# Designing a nanobody against a DUF4186 domain-containing protein

The target is a bacterial DUF4186 domain-containing protein.

Target sequence: MFTTAQERKNALSKSKFRSRFFLSPEDIEYIKKASWPVIRSHAYDFIAQRVAPKHPENDGRQTPYAGHPVFKAQHATATCCRGCLAKWYGIPKGRMLTRGEVDMVVVAIVEWLEEHVGKNKVLPEKKSENQVPELQATFW

Starting nanobody, numbered sequentially along its chain: QVQLVESGGGLVQAGGSLRLSCAASGFTLSKYSSYWYRQAPGKEREWVAAIRYILGITEYADSVKGRFTISRDNAKNTVYLQMNSLKPEDTAVYYCYVYRGREYWGQGTQVTVSA

Predicted starting complex, target first:
């Protein structure tokens, strides 16, 4: 579908569902306490355990909506299930993800988290234009 | 049932070494990434080292690189932290940590490094 990561990121920013995800103050505190290396390690584990297998459990619903800030990032970046990976990343179903594919997916997750930790969700309206494309959904 | 138990802490002089152990029960440790954190008196807890589930890739905080080594013994279901060239600023309670659907922490083991 998309030929570059930037084209995909642009398309994701136009999705009403994907663009509504945001990090709560509790999510931001959790990230600070855990540290970025640990958050990245969690993302690798979640992808390897829930998404990467050839036949993942709970096909189409591999990623919870709550319980960890990485889960929010996965929904925002469309890295949450094999159907989303096929549609947005061109990674076919029916085989295990390669190591390079896992790395690419984790990069997308961590980049989204890094961008959104700096977006303080204490009632600033949309005055800061540099972060508006990734507004989070509140359906939790 | 799920338990992490640290051991191996103690008092050591600067420049010395200690090996911490974290024995896991109730789950297979090698199926999860394992982490060491530490908390010095009056300070926030800080991450020290990680050994990842996949391929056993290791990572370290800058303050301990080259001095500390994390490793895992799958047969003993145990993760280790080898601490060499210890400094007084390494004095802390050291915690083993695993995320397995939620956070699991050990009770901590005290490491005291005297000048």
């Amino acid at each position: 579908m998309f030929t570059t990561a930037q084209e995909r990121k642009n398309a994701l920013s136009k999705s009403k569902f994907r663009s509504r995800f945001f990090l709560s103050p509790e999510d931001i505190e959790y990230i600070k306490k855990a540290s970025w290396p640990v958050i990245r390690s969690h993302a690798y584990d979640f992808i390897a355990q829930r998404v990467a297998p050839k036949h993942p459990e709970n096909d189409g619903r591999q990623t919870p909506y709550a319980g960890h800030p990485v889960f929010k990032a996965q929904h925002a970046t469309a890295t949450c299930c094999r159907g989303c990976l096929a549609k947005w990343y061109g990674i076919p179903k029916g085989r295990m993800l390669t190591r390079g594919e896992v790395d690419m997916v984790v990069v997308a997750i961590v980049e989204w988290l890094e961008e959104h930790v700096g977006k303080n969700k204490v009632l600033p309206e949309k005055k800061s234009e540099n972060q508006v494309p990734e507004l989070q959904a509140t359906f939790w | 049932q799920v338990q992490l138990v640290e051991s191996g802490g103690g008092l050591v002089q600067a420049g010395g070494s200690l090996r911490l152990s974290c024995a896991a029960s109730g789950f297979t440790l090698s199926k999860y990434s394992s982490y060491w954190y530490r908390q010095a008196p009056g300070k926030e807890r800080e991450w020290v080292a990680a050994i990842r589930y996949i391929l056993g890739i290791t990572e370290y905080a800058d303050s301990v690189k080259g001095r500390f080594t994390i490793s895992r013994d799958n047969a003993k279901n145990t993760v280790y932290l080898q601490m060499n060239s210890l400094k007084p600023e390494d004095t802390a309670v050291y915690y083993c940590y695993v995320y397995r659907g939620r956070e699991y922490w050990g009770q901590g083991t005290q490491v005291t490094v005297s000048a």

Nothing here is measured in an experiment: structures and binding effects alike are computational predictions.

## Trial 1: S33R

Ser33, in the binder's CDR1 loop, hydrogen-bonds to the target's Asp45. What happens when S33R offers that acid a positive partner?

Result: The mutation is predicted to impair binding severely, and the nanobody can no longer be placed reliably on the target. Although the charges are complementary, arginine is probably too long for the space serine occupies.

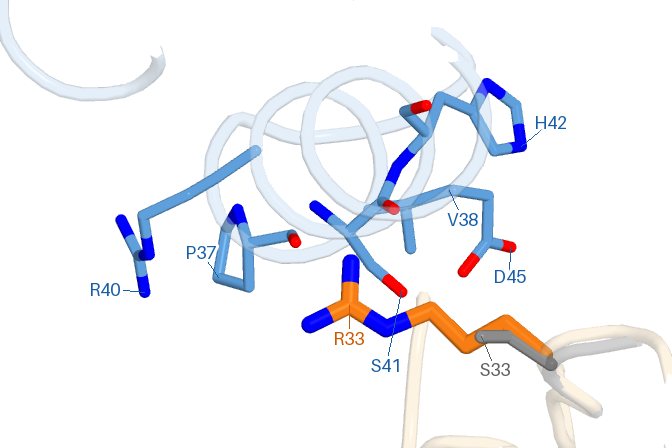
S33R, with the variant laid onto the earlier pose, shows the old side chain in gray, the new in orange and target residues, including Ser41, His42 and Asp45, in blue. Dashes in these pictures mark polar contacts in a single prediction; some don't hold up in repeat predictions, and the text doesn't count them.

## Trial 2: G101D

The binder's Gly101, in CDR3, has no lasting contact with the target. Does it matter if G101D adds a negative side chain?

Result: The ranking is essentially unchanged, and the starting design remains the current lead. Asp101 finds no steady partner either, which probably explains the indifference.

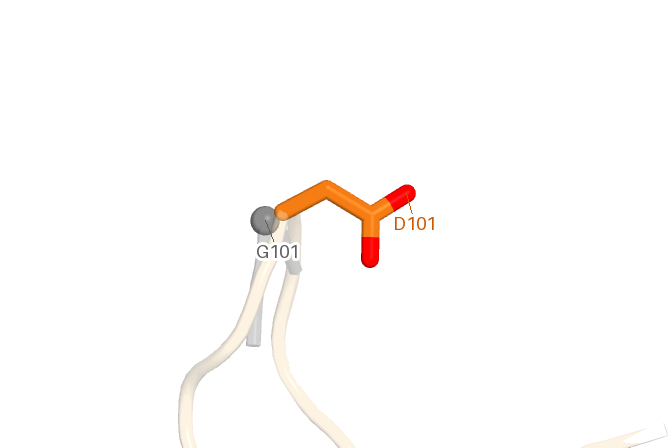
G101D, with no target residue near enough to be drawn.

## Trial 3: S33T

S33T returns to the binder serine that bonds to the target's Asp45. How does the site respond to keeping the hydroxyl and adding a methyl group?

Result: This variant ranks far worse, and its binding arrangement is uncertain. Both threonine and arginine are bulkier than serine, suggesting that the site has very little spare room.

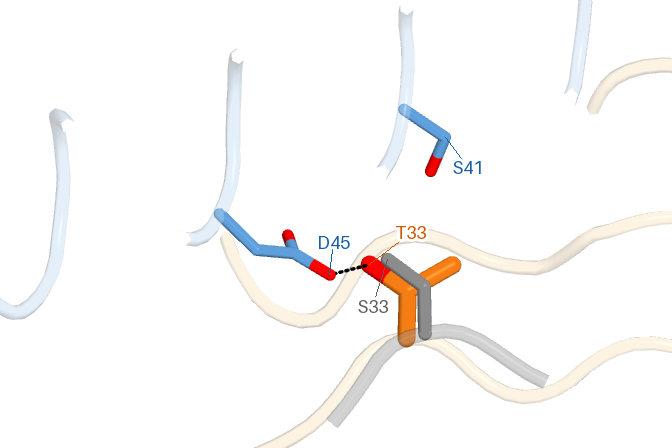
S33T beside the target's Ser41 and Asp45.

## Trial 4: Y53N

In CDR2, the binder's Tyr53 rests against the target's Asp45 and Gln49. Both are polar, so what follows when Y53N trades the ring for a small polar amide?

Result: The design is a much poorer predicted binder, with no dependable placement on the target. Even polar residues offer surface to pack against, and asparagine may be too small to cover it.

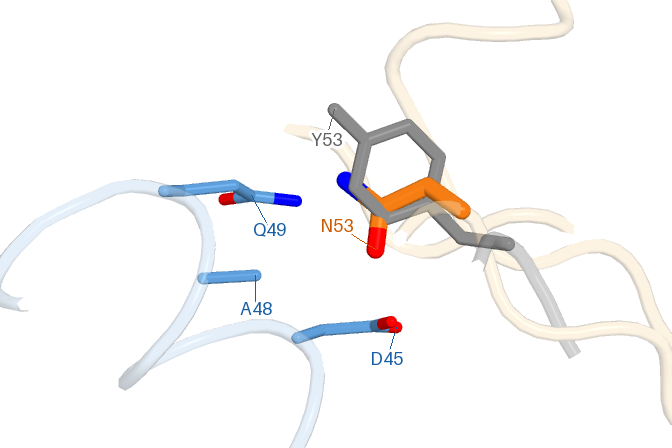
Y53N with the target's Asp45, Ala48 and Gln49.

## Trial 5: Y35W

The binder's Tyr35, in CDR1, lies against Val38, Ser41 and His42 on a target helix and hydrogen-bonds to Ser41. What does the larger ring of Y35W do here?

Result: It is predicted to impair binding greatly, and no convincing complex emerges. Tryptophan lacks the hydroxyl and needs more space, and either difference could upset the fit.

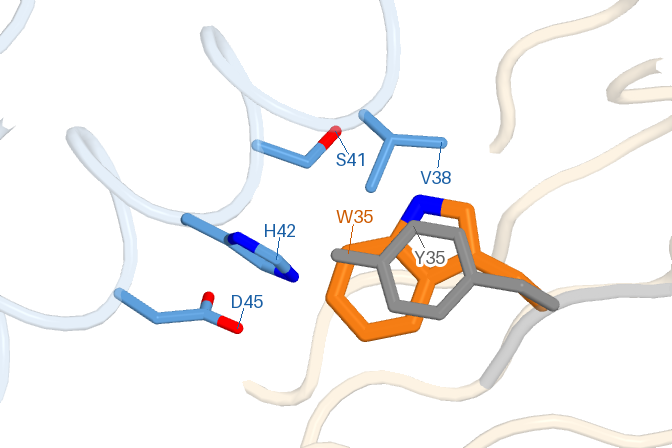
Y35W among the target's Val38, Ser41, His42 and Asp45.

## Trial 6: Y32T

Tyr32, also in the binder's CDR1, only grazes the target's Gln49. What comes of shrinking it with Y32T?

Result: The variant ranks better and becomes the current lead. Thr32 has no persistent target contact, and the hydrogen bond from the binder's Lys31 backbone to Gln49 disappears. The contacts do not explain this gain.

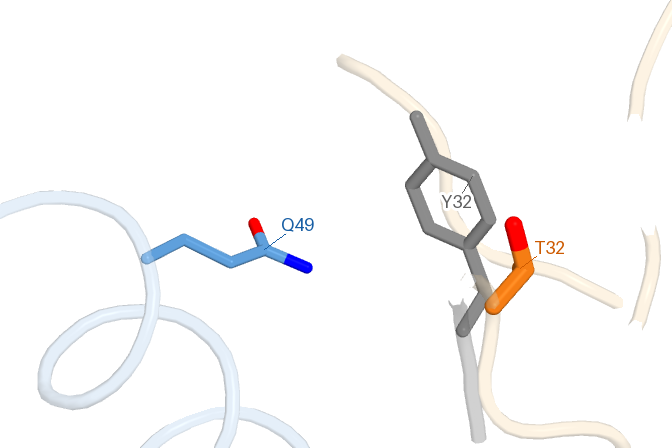
Y32T near the target's Gln49.

## Trial 7: I54Y+G101D

The binder's Ile54, in CDR2, touches the target's Ala48, while Gly101 in CDR3 still has no steady partner. How does I54Y+G101D compare with the current lead?

Result: The pair is predicted to improve binding, and both mutations are carried forward. Tyr54 keeps the Ala48 contact and also reaches the target's Tyr44 and Val102, while Asp101 remains unengaged. The binder's Lys31 regains its backbone bond to Gln49, and its Tyr53 shifts from the target's Asp45 to Ala48.

A broad ring covering this largely hydrophobic patch is the likely reason, since G101D alone makes little difference in the starting design. I54Y is not tested by itself, however.

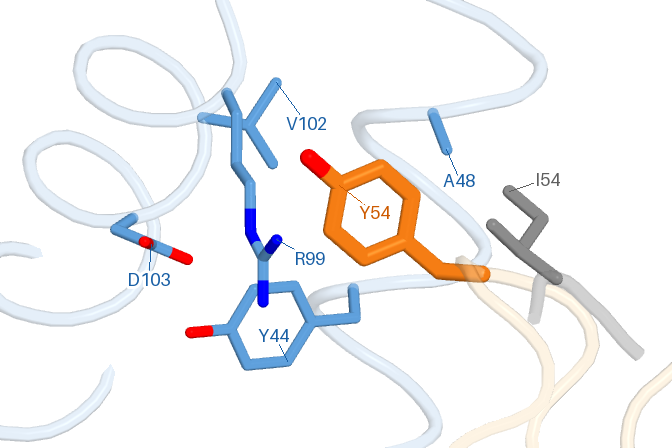
I54Y with target residues including Tyr44, Ala48 and Val102.

## Trial 8: Y53K

The binder's Tyr53 now leans on the target's Ala48 and Gln49, with Asp45 nearby. What if Y53K puts a flexible, positive side chain there?

Result: The design ranks far worse. Lys53 only brushes Asp45 and Gln49, and the binder's Lys31 loses its backbone bond to Gln49. As with asparagine, the likely cost is the missing ring, and no salt bridge appears in compensation.

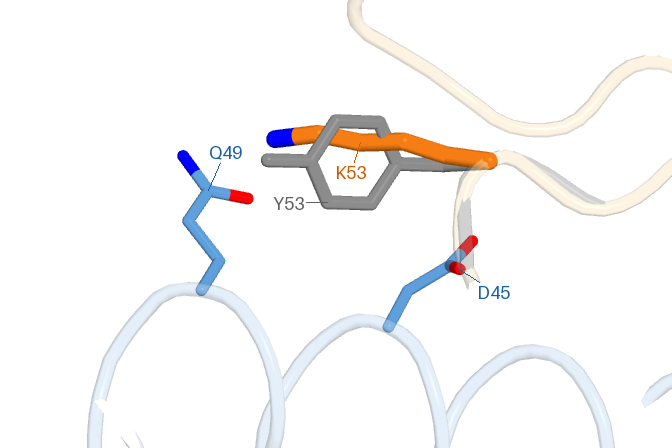
Y53K, with the old binder laid onto the new pose, beside the target's Asp45 and Gln49.

## Trial 9: L55V

Leu55, in the binder's CDR2, sits against the target's Arg99. Does shortening it with L55V change the prediction?

Result: Predicted binding stays about level, so the current lead keeps leucine. Val55 still meets Arg99, as the binder's Tyr54 now does, and its Tyr53 moves from Ala48 back to Asp45. A shorter side chain seems sufficient for this contact.

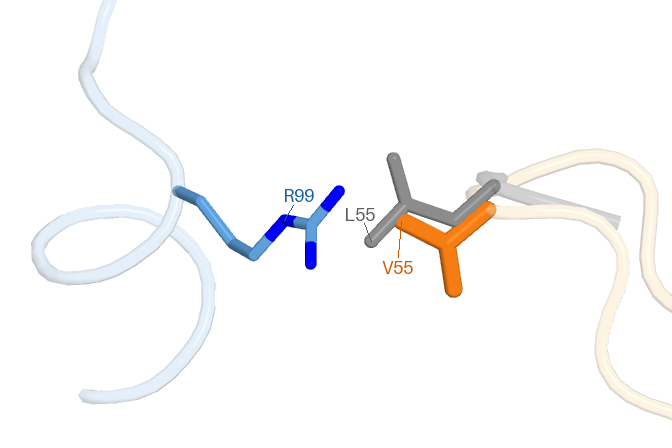
L55V next to the target's Arg99.

## Trial 10: L55Q

L55Q replaces the same binder leucine with polar glutamine. How much does its contact with the target's Arg99 depend on hydrophobic character?

Result: The variant ranks about the same and is not adopted. Gln55 also lies against Arg99, which suggests that the position is tolerant of both size and polarity.

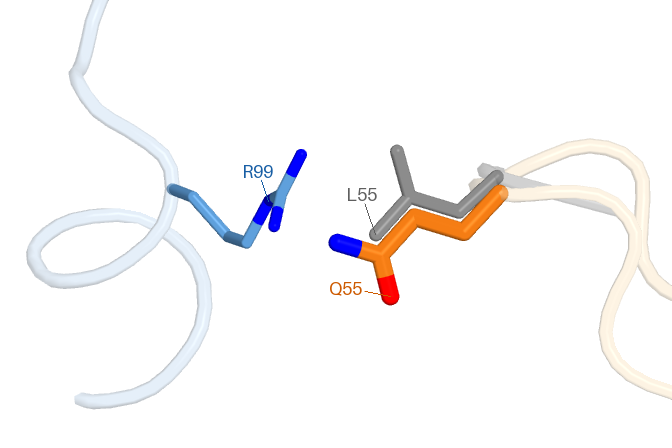
L55Q next to the target's Arg99.

## Trial 11: Y97W

In CDR3, the binder's Tyr97 hydrogen-bonds to the target's Tyr30 and presses against His42. What happens when Y97W exchanges one aromatic residue for another?

Result: This is a far poorer predicted binder, and its position on the target is unresolved. The site may need tyrosine's particular shape, its hydroxyl, or both.

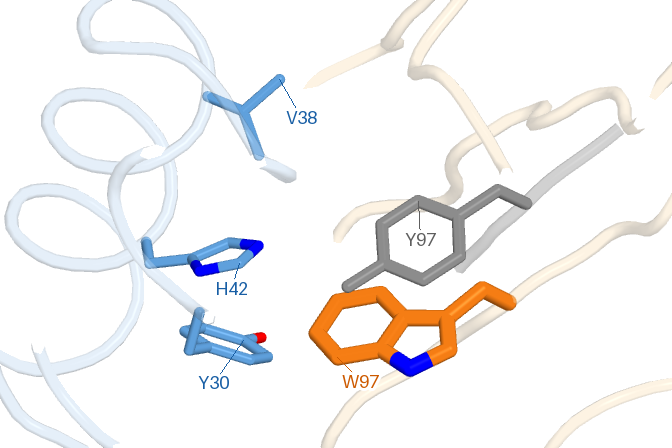
Y97W with the target's Tyr30, Val38 and His42.

## Trial 12: Y54D

The binder's Tyr54 covers the target's Tyr44, Ala48 and Val102, not far from its Arg99. How does a short acid fare there in Y54D?

Result: The mutation is predicted to impair binding sharply. Asp54 holds no steady contact, although the binder's Tyr53 picks up the target's Asp45. Aspartate is probably too short and too costly to strip of water for a patch that suits isoleucine and tyrosine.

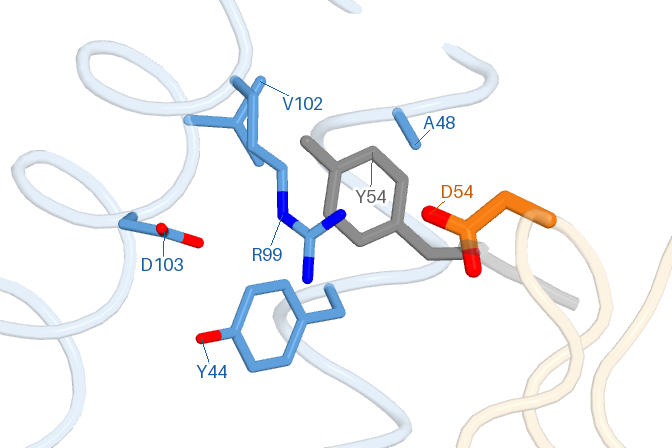
Y54D with target residues including Tyr44, Ala48, Arg99 and Val102.

## Trial 13: E103D

The binder's Glu103, in CDR3, both touches and hydrogen-bonds to the target's Tyr30. What follows when E103D keeps the charge but removes one methylene group?

Result: The design is a better predicted binder and becomes the current lead. Asp103 retains both interactions with Tyr30 and adds contact with Phe139, near the target's C-terminus. The binder's Tyr37 and Tyr97 also meet Phe139, and its Trp105 hydrogen-bonds to that residue's backbone, while Tyr97 gives up its bond to Tyr30. The shorter acid plausibly leaves room for the target's tail to settle among these aromatic rings.

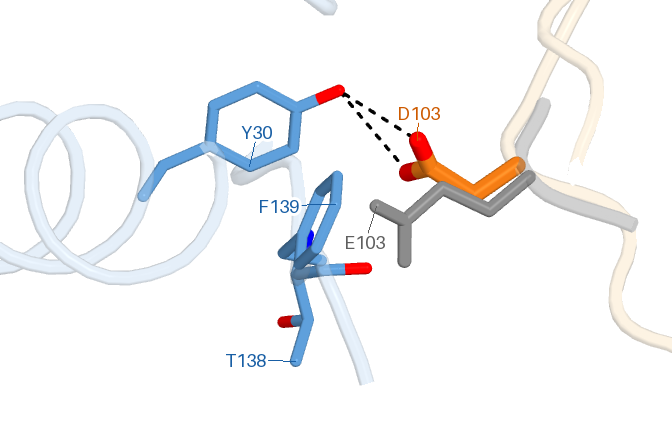
E103D with the target's Tyr30, Thr138 and Phe139.

## Trial 14: Y97E+Y99S

The binder's Tyr97 now hydrogen-bonds to the target's His42 and contacts both His42 and Phe139. Its CDR3 neighbor Tyr99 nestles against the target's His42, Phe46 and His68. What does Y97E+Y99S do by substituting an acid and a small hydroxyl side chain?

Result: The double mutant ranks far worse, with no trustworthy model of the complex. Removing both rings probably costs much of the packing around His42, but the loss cannot be assigned to either mutation alone.

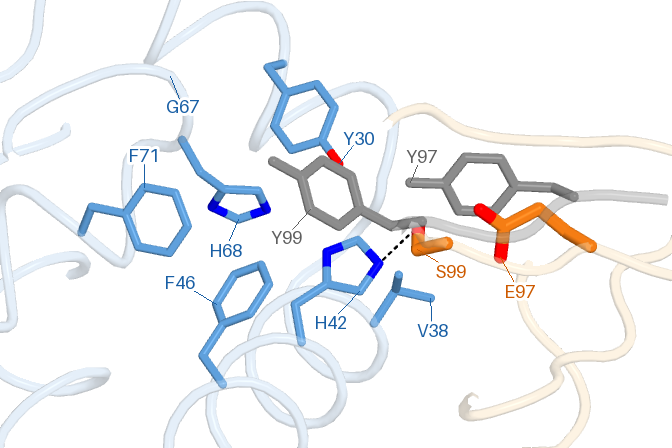
Y97E+Y99S with target residues including Tyr30, His42, Phe46 and His68.

## Trial 15: R52I

Arg52, in the binder's CDR2, lies along the target's Ser41 and Tyr44, close to the like charge of its Arg40. What is the effect of making it nonpolar with R52I?

Result: The ranking hardly moves, and the current lead keeps arginine. Ile52 touches only Ser41. The binder's Glu59 gains a salt bridge to Arg40, its Leu55 reaches Tyr44 and its Tyr54 reaches Arg99, but its Tyr53 loses Ala48 and Gln49. These gains and losses may roughly cancel.

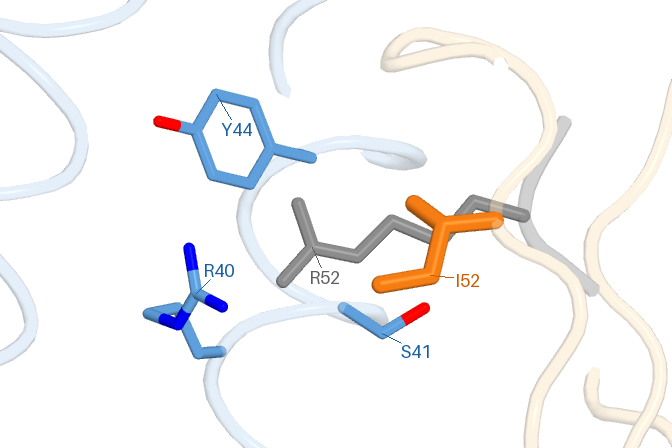
R52I with the target's Arg40, Ser41 and Tyr44.

## The final design and what the target wants

The best design comes from trial 13 and carries Y32T+I54Y+G101D+E103D. It ranks far better than the start, and its interface is predicted with confidence.

Final sequence: QVQLVESGGGLVQAGGSLRLSCAASGFTLSKTSSYWYRQAPGKEREWVAAIRYYLGITEYADSVKGRFTISRDNAKNTVYLQMNSLKPEDTAVYYCYVYRDRDYWGQGTQVTVSA

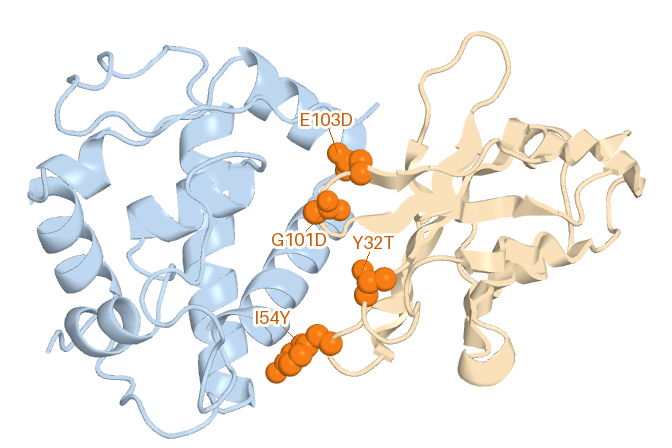
The final complex, with the target in pale blue, the binder in pale orange and the side chains changed by Y32T+I54Y+G101D+E103D as orange spheres.

The predictions favor a binder that lays tyrosines along the target's helical face. Binder Tyr35, Tyr97 and Tyr99 gather around the target's His42, Tyr53 covers Ala48 and Gln49, and Tyr54 spans Tyr44, Ala48 and Val102. Amid these rings, a small serine at binder position 33 supplies hydrogen bonding to Asp45.

They also favor a short acid at binder position 103, bonded to the target's Tyr30 and touching Phe139. The nanobody framework contributes modelled contacts too, though no trial tests them: Tyr37 and Trp47 meet the target around Val38, while Tyr37, Arg45 and Trp105 receive its Phe139 and Trp140 tail. Threonine ranks above tyrosine at binder position 32 for unclear reasons, and positions 52, 55 and 101 tolerate the substitutions tried.

On the binder, the predictions argue against enlarging Ser33, putting tryptophan at 35 or 97, or stripping the rings from 53, 54, or 97 and 99 together. In these trials, a nearby opposite charge on the target does not make up for losing a side chain that fits.